How can a small protein grip a surface where greasy side chains lie interleaved with charged ones? Covering hydrocarbon is usually favorable, but covering a charge strips away its water, a cost that a polar partner must repay. That was the problem posed by a largely helical site on ubiquitin-fold modifier-conjugating enzyme 1.

The target sequence was: MADEATRRVVSEIPVLKTNAGPRDRELWVQRLKEEYQSLIRYVENNKNADNDWFRLESNKEGTRSRVPQFSSYEFPRWFGKCWYIHDLLKYEFDIEFDIPITYPTTAPEIAVPELDGKTAKMYRGGKICLTDHFKPLWARNVPKFGLAHLMALGLGPWLAVEIPDLIQKGVIQHKEKCNESSH

The starting design, a 90-residue minibinder, was: NELKDELNSYTKYLYNIMKFFADDKTAKIVDEYYNKVSDKSLSLEEKYEIHKKYSSKIIESEKDEEDKENLEFLLSRAKNKFKKLIRKAQ

Predicted structure:
Amino acid sequence: MADEATRRVVSEIPVLKTNAGPRDRELWVQRLKEEYQSLIRYVENNKNADNDWFRLESNKEGTRSRVPQFSSYEFPRWFGKCWYIHDLLKYEFDIEFDIPITYPTTAPEIAVPELDGKTAKMYRGGKICLTDHFKPLWARNVPKFGLAHLMALGLGPWLAVEIPDLIQKGVIQHKEKCNESSH
Amino acid sequence: NELKDELNSYTKYLYNIMKFFADDKTAKIVDEYYNKVSDKSLSLEEKYEIHKKYSSKIIESEKDEEDKENLEFLLSRAKNKFKKLIRKAQ
């Protein structure tokens, strides 16, 4: 059962077309272009530049290899930052994940290492524990779901539940005050 | 200096993403852009002027219309980030 909030989020994110993982060479490059396009479009309609709530990067040296290999465009390690605003205070966390070999069939597992051990909704090593509904939802939508869906349907809801609790417990501190009062 | 650090982090992010969309010719222009805009001795305003100059060059160079549209979108969004940071510094 997909609730209305989930359907709304899904409708606002561009779907992906190319069914390709890290070992699919040129199709993987096409899939990566779709991933970045989807990520950018998903966060775009924010008038306030401080409202980008995540930013992802693949491994450095980016897009092209000068040395032939099994996969010239393999990008297995991703990392980034996410931000959560609570009571006009901005909290920042480093995030990371590996693209599984079976991607996009298998969704990546996001880690927030600096929160490791601070919440029960987390496996060892800081890998967040998503709801039981996430994996079936992901599976039903292969290959249309991508990294933007992982963020919007996985990490985003997890932050909204866990971060306020961690703040109340005094376990984490903000990075800066938010300058804009919300509309 | 905090604002310059934020801009430098943002332009590195922008650089890495643009390389996914740029063809070989355009990628060289993107490299030139990043080398110039990452110069720590430049003011925010000087970096913004580089951004405006190279935005036109990058967009005009890319021949694939879909990739051009994505590059244009990225560069336009970055323009707003530059303007916001410059305003904060005033």
């Amino acid at each position: 059962m997909a609730d209305e909030a989930t359907r709304r989020v899904v409708s606002e994110i561009p779907v992906l077309k190319t069914n390709a993982g890290p070992r699919d060479r040129e199709l993987w490059v096409q899939r990566l272009k779709e991933e970045y396009q989807s990520l950018i479009r998903y966060v775009e309609n924010n008038k306030n530049a401080d409202n980008d709530w995540f930013r992802l990067e693949s491994n450095k040296e980016g897009t092209r290899s000068r040395v032939p290999q099994f996969s010239s465009y393999e990008f297995p390690r991703w990392f980034g930052k996410c931000w959560y605003i609570h009571d006009l205070l901005k909290y920042e966390f480093d995030i990371e994940f590996d693209i599984p070999i079976t991607y996009p069939t298998t969704a990546p597992e996001i880690a927030v290492p600096e929160l490791d051990g601070k919440t029960a909704k987390m496996y060892r090593g800081g890998k967040i524990c998503l709801t039981d509904h996430f994996k079936p939802l992901w599976a039903r939508n292969v290959p249309k779901f991508g990294l933007a869906h992982l963020m919007a349907l996985g990490l985003g809801p997890w932050l909204a539940v866990e971060i306020p609790d961690l703040i109340q417990k005094g376990v984490i501190q903000h990075k800066e005050k938010c300058n804009e009062s919300s509309h | 200096n905090e604002l310059k650090d934020e801009l430098n982090s943002y332009t590195k992010y922008l650089y890495n993403i643009m390389k996914f969309f740029a063809d070989d010719k355009t990628a060289k222009i993107v490299d030139e852009y990043y080398n110039k805009v990452s110069d720590k001795s430049l003011s925010l305003e000087e970096k913004y002027e580089i951004h405006k100059k190279y935005s036109s060059k990058i967009i005009e160079s890319e021949k694939d219309e879909e990739d051009k549209e994505n590059l244009e979108f990225l560069l336009s969004r970055a323009k707003n980030k530059f303007k916001k940071l410059i305003r904060k510094a005033q």

All structures and changes in binding described here were computed, and none was measured.

At the start, the binder's helix 1 laid I17, F20 and F21 around target Y36, with Y13 against target R55. Helix 4 set F73 and L74 on target I40, while binder D67, E69 and R77 formed salt bridges, the last with target E44 and D52. Each step mutated the parent sequence, meaning the best design up to that point.

The first step was F20I/A27D, and its predicted outcome for engagement of the target was little change. Binder F20 had touched target L32, Y36 and F75, whereas the smaller isoleucine kept only Y36. Position 27, in helix 2, had no lasting contact either way, and binder N70 gained a hydrogen bond to target Q37, perhaps offsetting the lost packing. Neither mutation was kept.

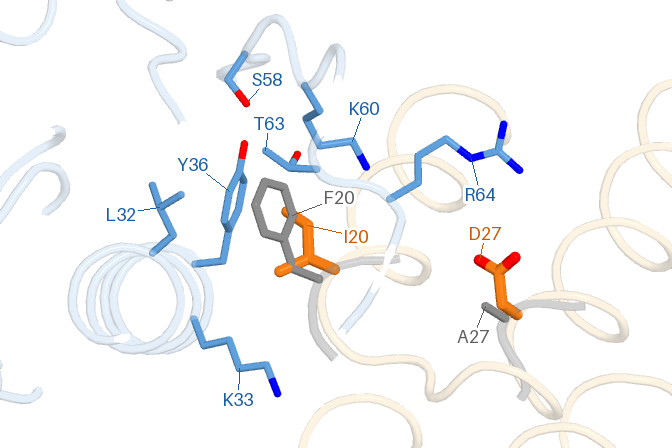
F20I/A27D with target L32, K33 and Y36, old side chains in gray, new ones in orange and target residues in blue. Only one of the repeated predictions is pictured each time, with dashes for its possible hydrogen bonds; the text follows the consensus of the predictions, so the two can differ.

For F20W, the computed call was improved binding relative to the parent sequence. The tryptophan rested on target L32 and Y36, giving up F75, and binder I17 now reached target I40. The broader indole ring may have covered this nonpolar patch more fully than a phenyl ring could. F20W was carried forward.

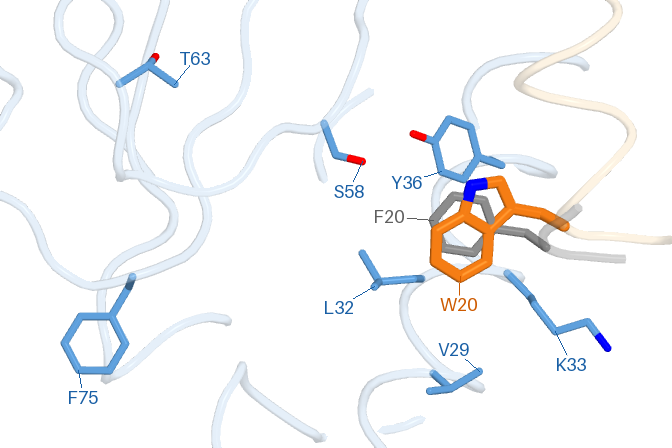
F20W among target V29, L32, Y36 and F75.

With F21L/L74F/K81L, the predicted binding outlook was strongly negative. Binder F21 had lain against target K33, Y36 and I40, binder L74 had also met I40, and binder K81 had grazed target D50. The variant could not be placed reliably on the target, so there were no new contacts to interpret, and no single mutation could be blamed. All were dropped.

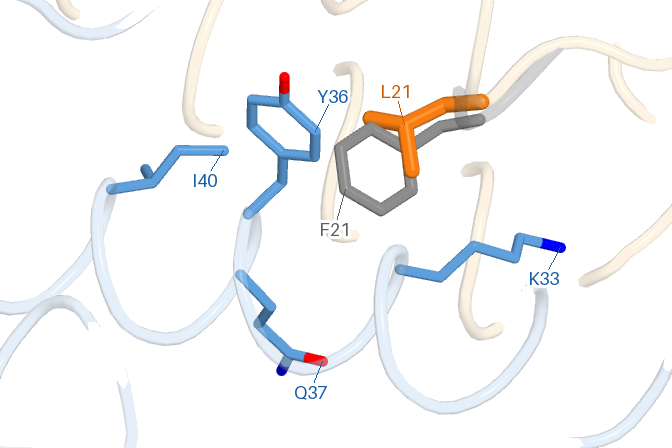
F21L, with the variant overlaid on the earlier pose beside target K33, Y36 and I40.

It was R77W that came next, and the result was modelled as a much looser binder. In the parent sequence, this helix 4 arginine leaned on target V43 and paired with target D52. Tryptophan contacted target I40, V43 and E44 and hydrogen-bonded to E44, but the salt bridge was gone and the binder moved. The new packing apparently did not repay those changes, and arginine stayed.

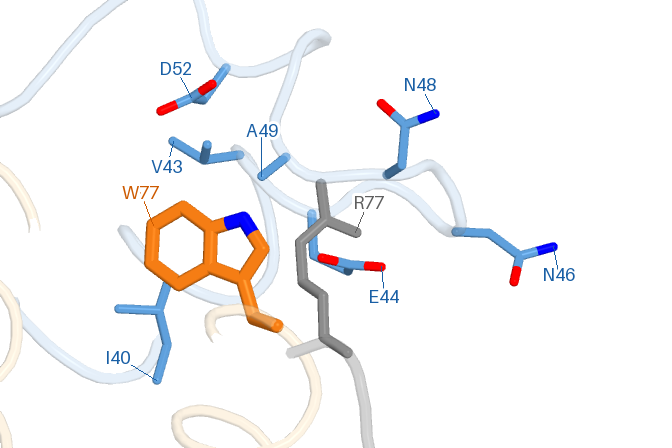
R77W with target I40, V43, E44 and D52.

As for E2D/L74M, the design was expected to bind about as well as before. Position 2, in helix 1, made no persistent contact with either acid in place. At position 74, methionine sat on target I40 just as leucine had, suggesting that similarly sized nonpolar chains could do the same job. The parent sequence stood.

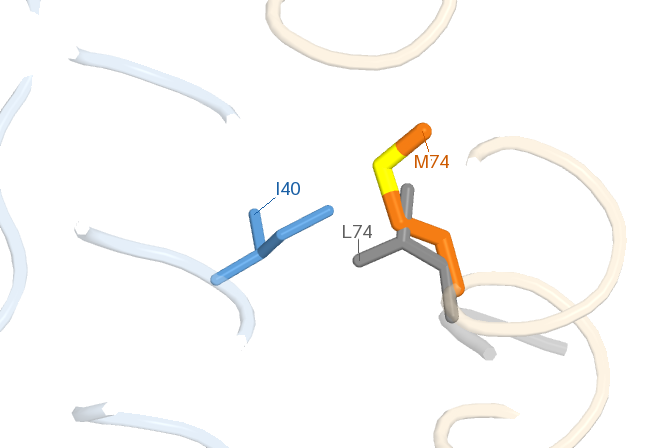
L74M beside target I40.

The predicted outcome of F21I was a loss of binding. The phenyl ring had spanned target K33, Y36 and I40, and isoleucine held on to K33 and I40 but missed Y36. A shorter, branched side chain probably could not replace the meeting of aromatic rings, and F21 was retained.

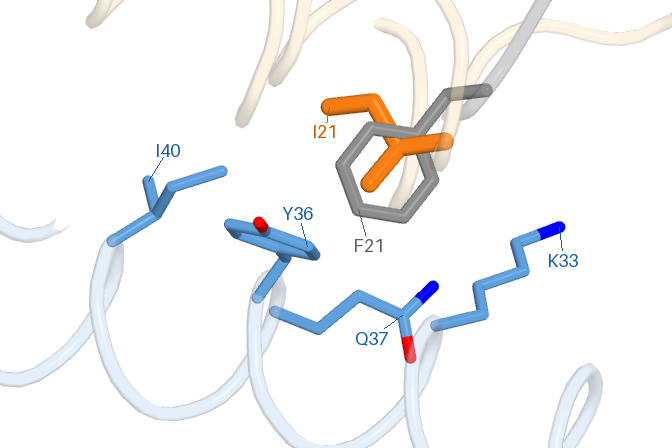
F21I facing target K33, Y36, Q37 and I40.

For R77Y, the computed call was greatly weakened binding. Tyrosine removed the positive charge that had paired with target D52 and put a rigid ring where a flexible chain had met target V43. Either might have mattered, but no trustworthy complex emerged to show which. The mutation was discarded.

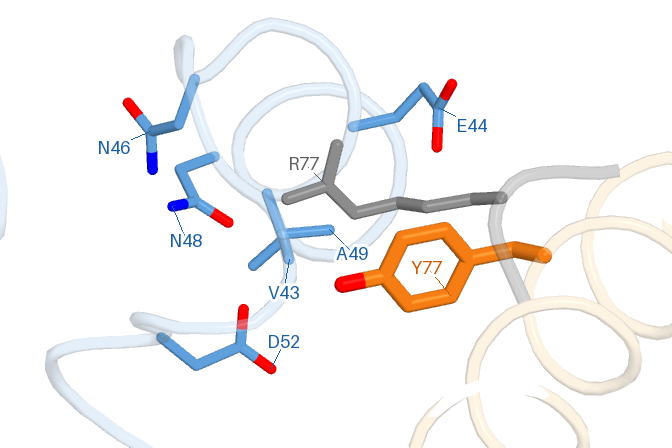
R77Y with target V43, E44 and D52.

With E2D/F21L, the modelled binding outlook was negative. Binder position 2 again lacked a steady partner, while L21 kept target I40 and lost K33 and Y36. The binder shifted, bringing its Y10 onto target R55 and its D67 into a hydrogen bond with target Q37. Since E2D had appeared in a neutral step, the missing ring was the likelier cause. Neither mutation was adopted.

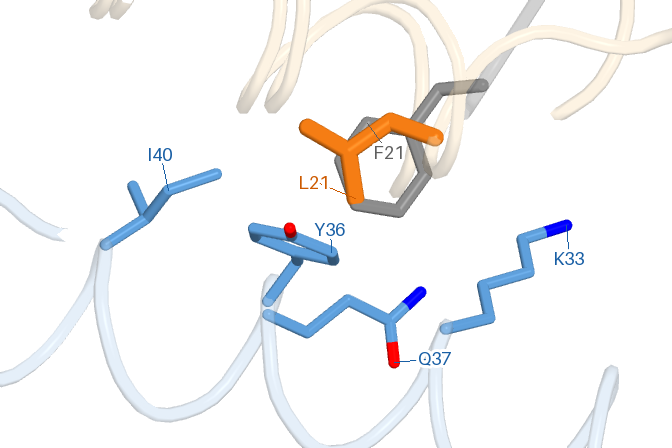
F21L facing target K33, Y36, Q37 and I40.

It was D24E/N70I that was evaluated next, giving a binder predicted to be tighter than the parent sequence. Position 24, in helix 2, had no stable contact before or after. On helix 4, N70 had only brushed target Q37 and R41, whereas isoleucine settled against target I40, and in the adjusted pose binder W20 reached target V29. Trading a poorly engaged amide for hydrocarbon plausibly explained the gain, though the mutations were not separated. Both joined F20W in the parent sequence.

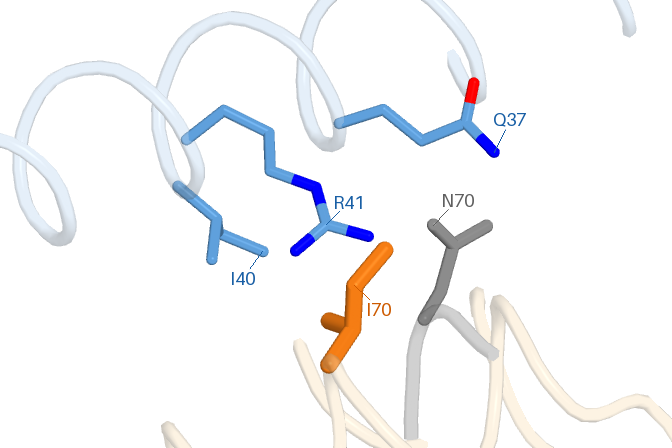
N70I with target Q37, I40 and R41.

As for R77W on this new parent sequence, the design was predicted to bind far worse. The salt bridge to target D52 gave way to contact with target I40 and E44, including a hydrogen bond to E44. As the binder moved, its F73 gained target R41, but its W20 lost target V29 and K33, and its F21 lost target Q37. Accommodating the indole on helix 4 seemed to pull helix 1 partly out of place. The mutation was rejected.

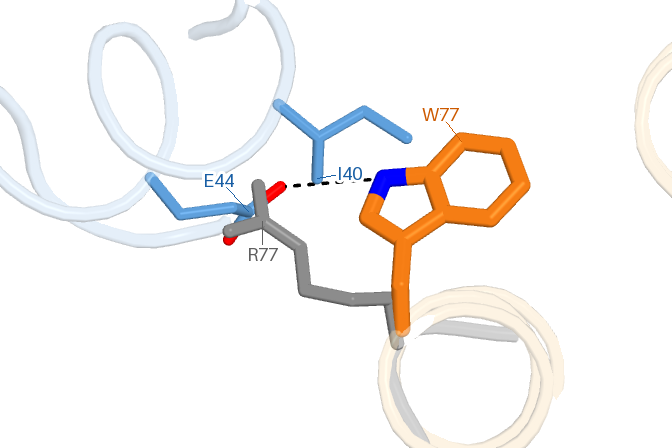
R77W near target I40 and E44, with the old binder overlaid on the new pose.

The predicted outcome of N16Y/F21I/R77L was a large loss. Binder N16, in helix 1, had touched target E61, binder F21 had covered target K33, Y36, Q37 and I40, and binder R77 had paired with target D52. No dependable pose was found. F21I had already been unfavorable alone, and leucine could not form a salt bridge, but each mutation's share remained unknown. None was kept.

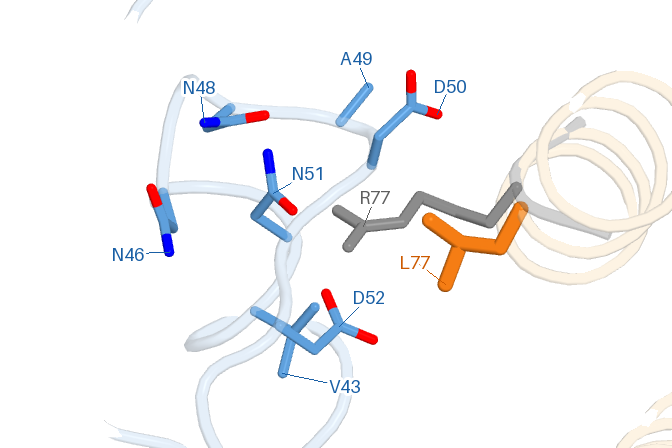
R77L, with the variant overlaid on the earlier pose near target V43, D50 and D52.

For R77W/K88L, the computed call was much weaker binding. These helix 4 residues had both formed salt bridges, R77 with target D52 and K88 with target E176. Removing their charges may have left those acids without partners, although the variant's placement was too uncertain to confirm it. The parent sequence was unchanged.

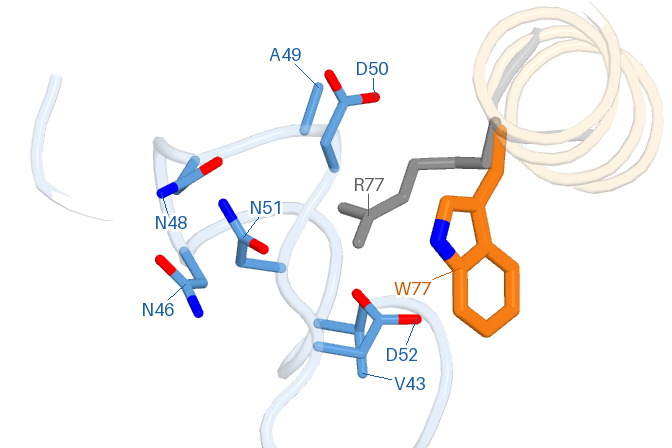
R77W, with the variant overlaid on the earlier pose near target V43, N48 and D52.

With K19Y/F73I/R77W, the predicted binding outlook was strongly positive. In helix 1, K19 had lacked a steady contact, and tyrosine only skimmed target R64 and R66. Binder F73 had covered target I40, V43 and E44, and isoleucine kept I40 and E44 while vacating V43. Binder W77 gave up arginine's bridge to target D52, spread over target I40, V43 and E44, and hydrogen-bonded to E44. The pose shifted, and binder I70 gained target R41.

Why did tryptophan fare so differently here? R77W alone had done badly on this same parent sequence, so its companions mattered. Perhaps the smaller residue at 73, a helical turn away, made room for the indole, though a contribution from Y19 could not be excluded. All three mutations were carried forward.

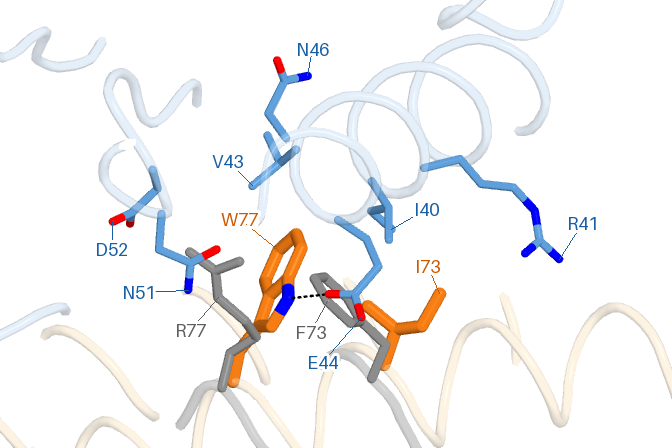
R77W and F73I with target I40, V43, E44 and D52.

It was S9D/N16E that followed, and it was modelled as about as tight a binder as the parent sequence. Both helix 1 positions had made only glancing contacts. Now binder D9 formed a salt bridge with target R55, binder E16 lay along target R64 and paired with it, and binder W20 gained target P68. However, E16 also approached the like charge of target E57. That repulsion, along with the cost of shedding water, may have cancelled the gains. The mutations were left behind.

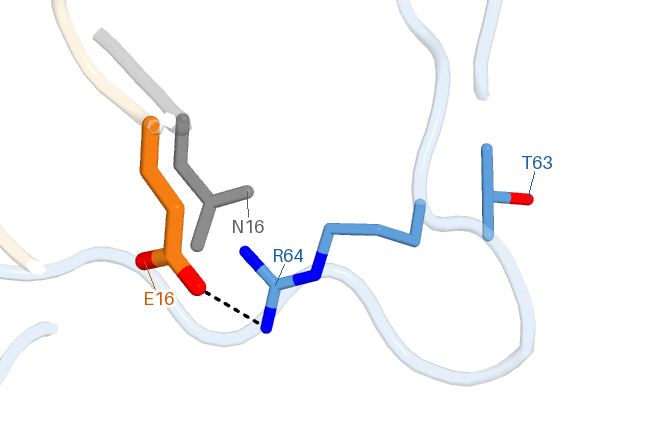
N16E beside target T63 and R64.

As for I73Y, the design was expected to bind far worse. Isoleucine had sat against target I40 and E44, whereas tyrosine met target R41 instead. The binder was displaced, its Y19 and W20 gaining contacts around target G62 and R64 while its F21 lost target Y36, Q37 and I40. This fitted the idea that a ring at 73, tolerated beside R77, crowded the interface beside W77. Isoleucine stayed.

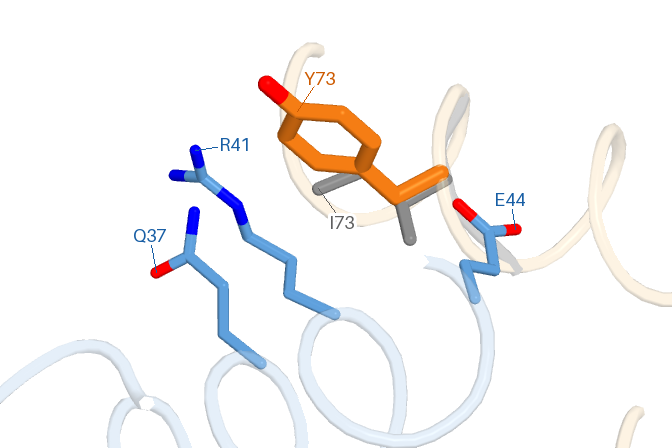
I73Y near target Q37, R41 and E44, with the old binder overlaid on the new pose.

The predicted outcome of I70M was essentially no change. Methionine touched target Q37, I40 and R41, as isoleucine had, and binder E69 added packing against target R41. The position seemed to accept nonpolar chains whether branched or straight. The parent sequence kept I70.

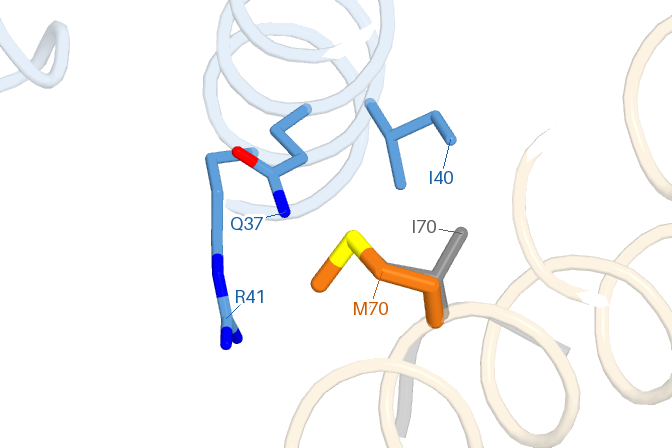
I70M with target Q37, I40 and R41.

For Y13W/W20Y/I73Y, the computed call was sharply weakened binding. Binder Y13 had rested on target R55 and E57, binder W20 on target V29, L32, K33, Y36 and F75, and binder I73 on target I40 and E44. The variant had no convincing placement. I73Y had been very unfavorable alone and might have sufficed, so little could be learned about the other mutations. None was adopted.

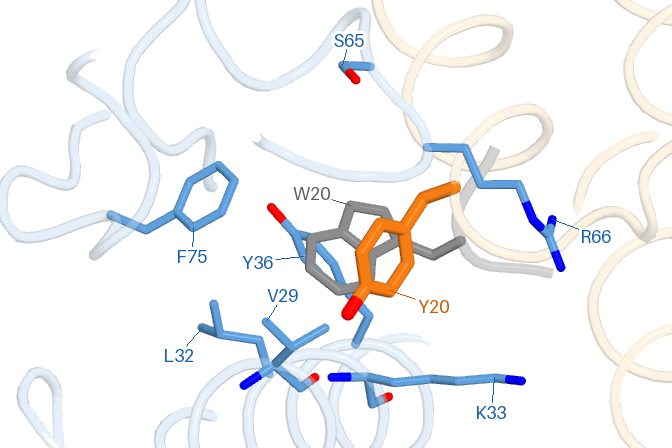
W20Y, with the variant overlaid on the earlier pose among target V29, L32, Y36 and F75.

The best design overall therefore carried K19Y/F20W/D24E/N70I/F73I/R77W. It was predicted to bind far better than the starting design, with a confidently modelled interface.

Its sequence was: NELKDELNSYTKYLYNIMYWFADEKTAKIVDEYYNKVSDKSLSLEEKYEIHKKYSSKIIESEKDEEDKEILEILLSWAKNKFKKLIRKAQ

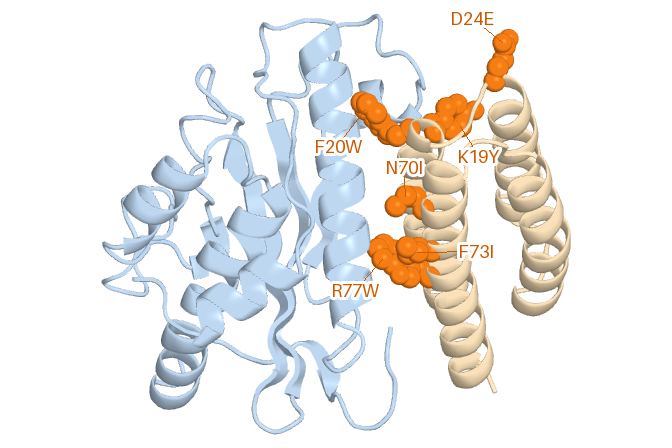
The whole final complex, with the target in pale blue, the binder in pale orange and side chains that differ from the start as orange spheres.

So what did this target want from a binder? The predictions favored close nonpolar packing along the target helix bearing Y36 and I40. On binder helix 1, that meant tryptophan at 20, covering target V29, L32, K33, Y36 and F75, and phenylalanine at 21, reaching from target K33 to I40, with binder I17 and Y13 alongside. On helix 4, it meant isoleucine or methionine at 70, leucine or methionine at 74, and a compact isoleucine at 73 beside tryptophan at 77, whose indole offered both a broad surface and a hydrogen bond to target E44. That pairing arrived together with binder Y19. At the rim, binder D67 and E69 paired with target K33 and R41, although their importance was never tested.

The predictions disfavored replacing the ring at binder position 21 with isoleucine or leucine, putting tyrosine at 73 beside W77, and giving up R77 while F73 remained in place. Added salt bridges at the edge brought no clear predicted benefit. Above all, the predictions favored choosing neighboring side chains together, since the same tryptophan was costly in one setting and part of the best design in another.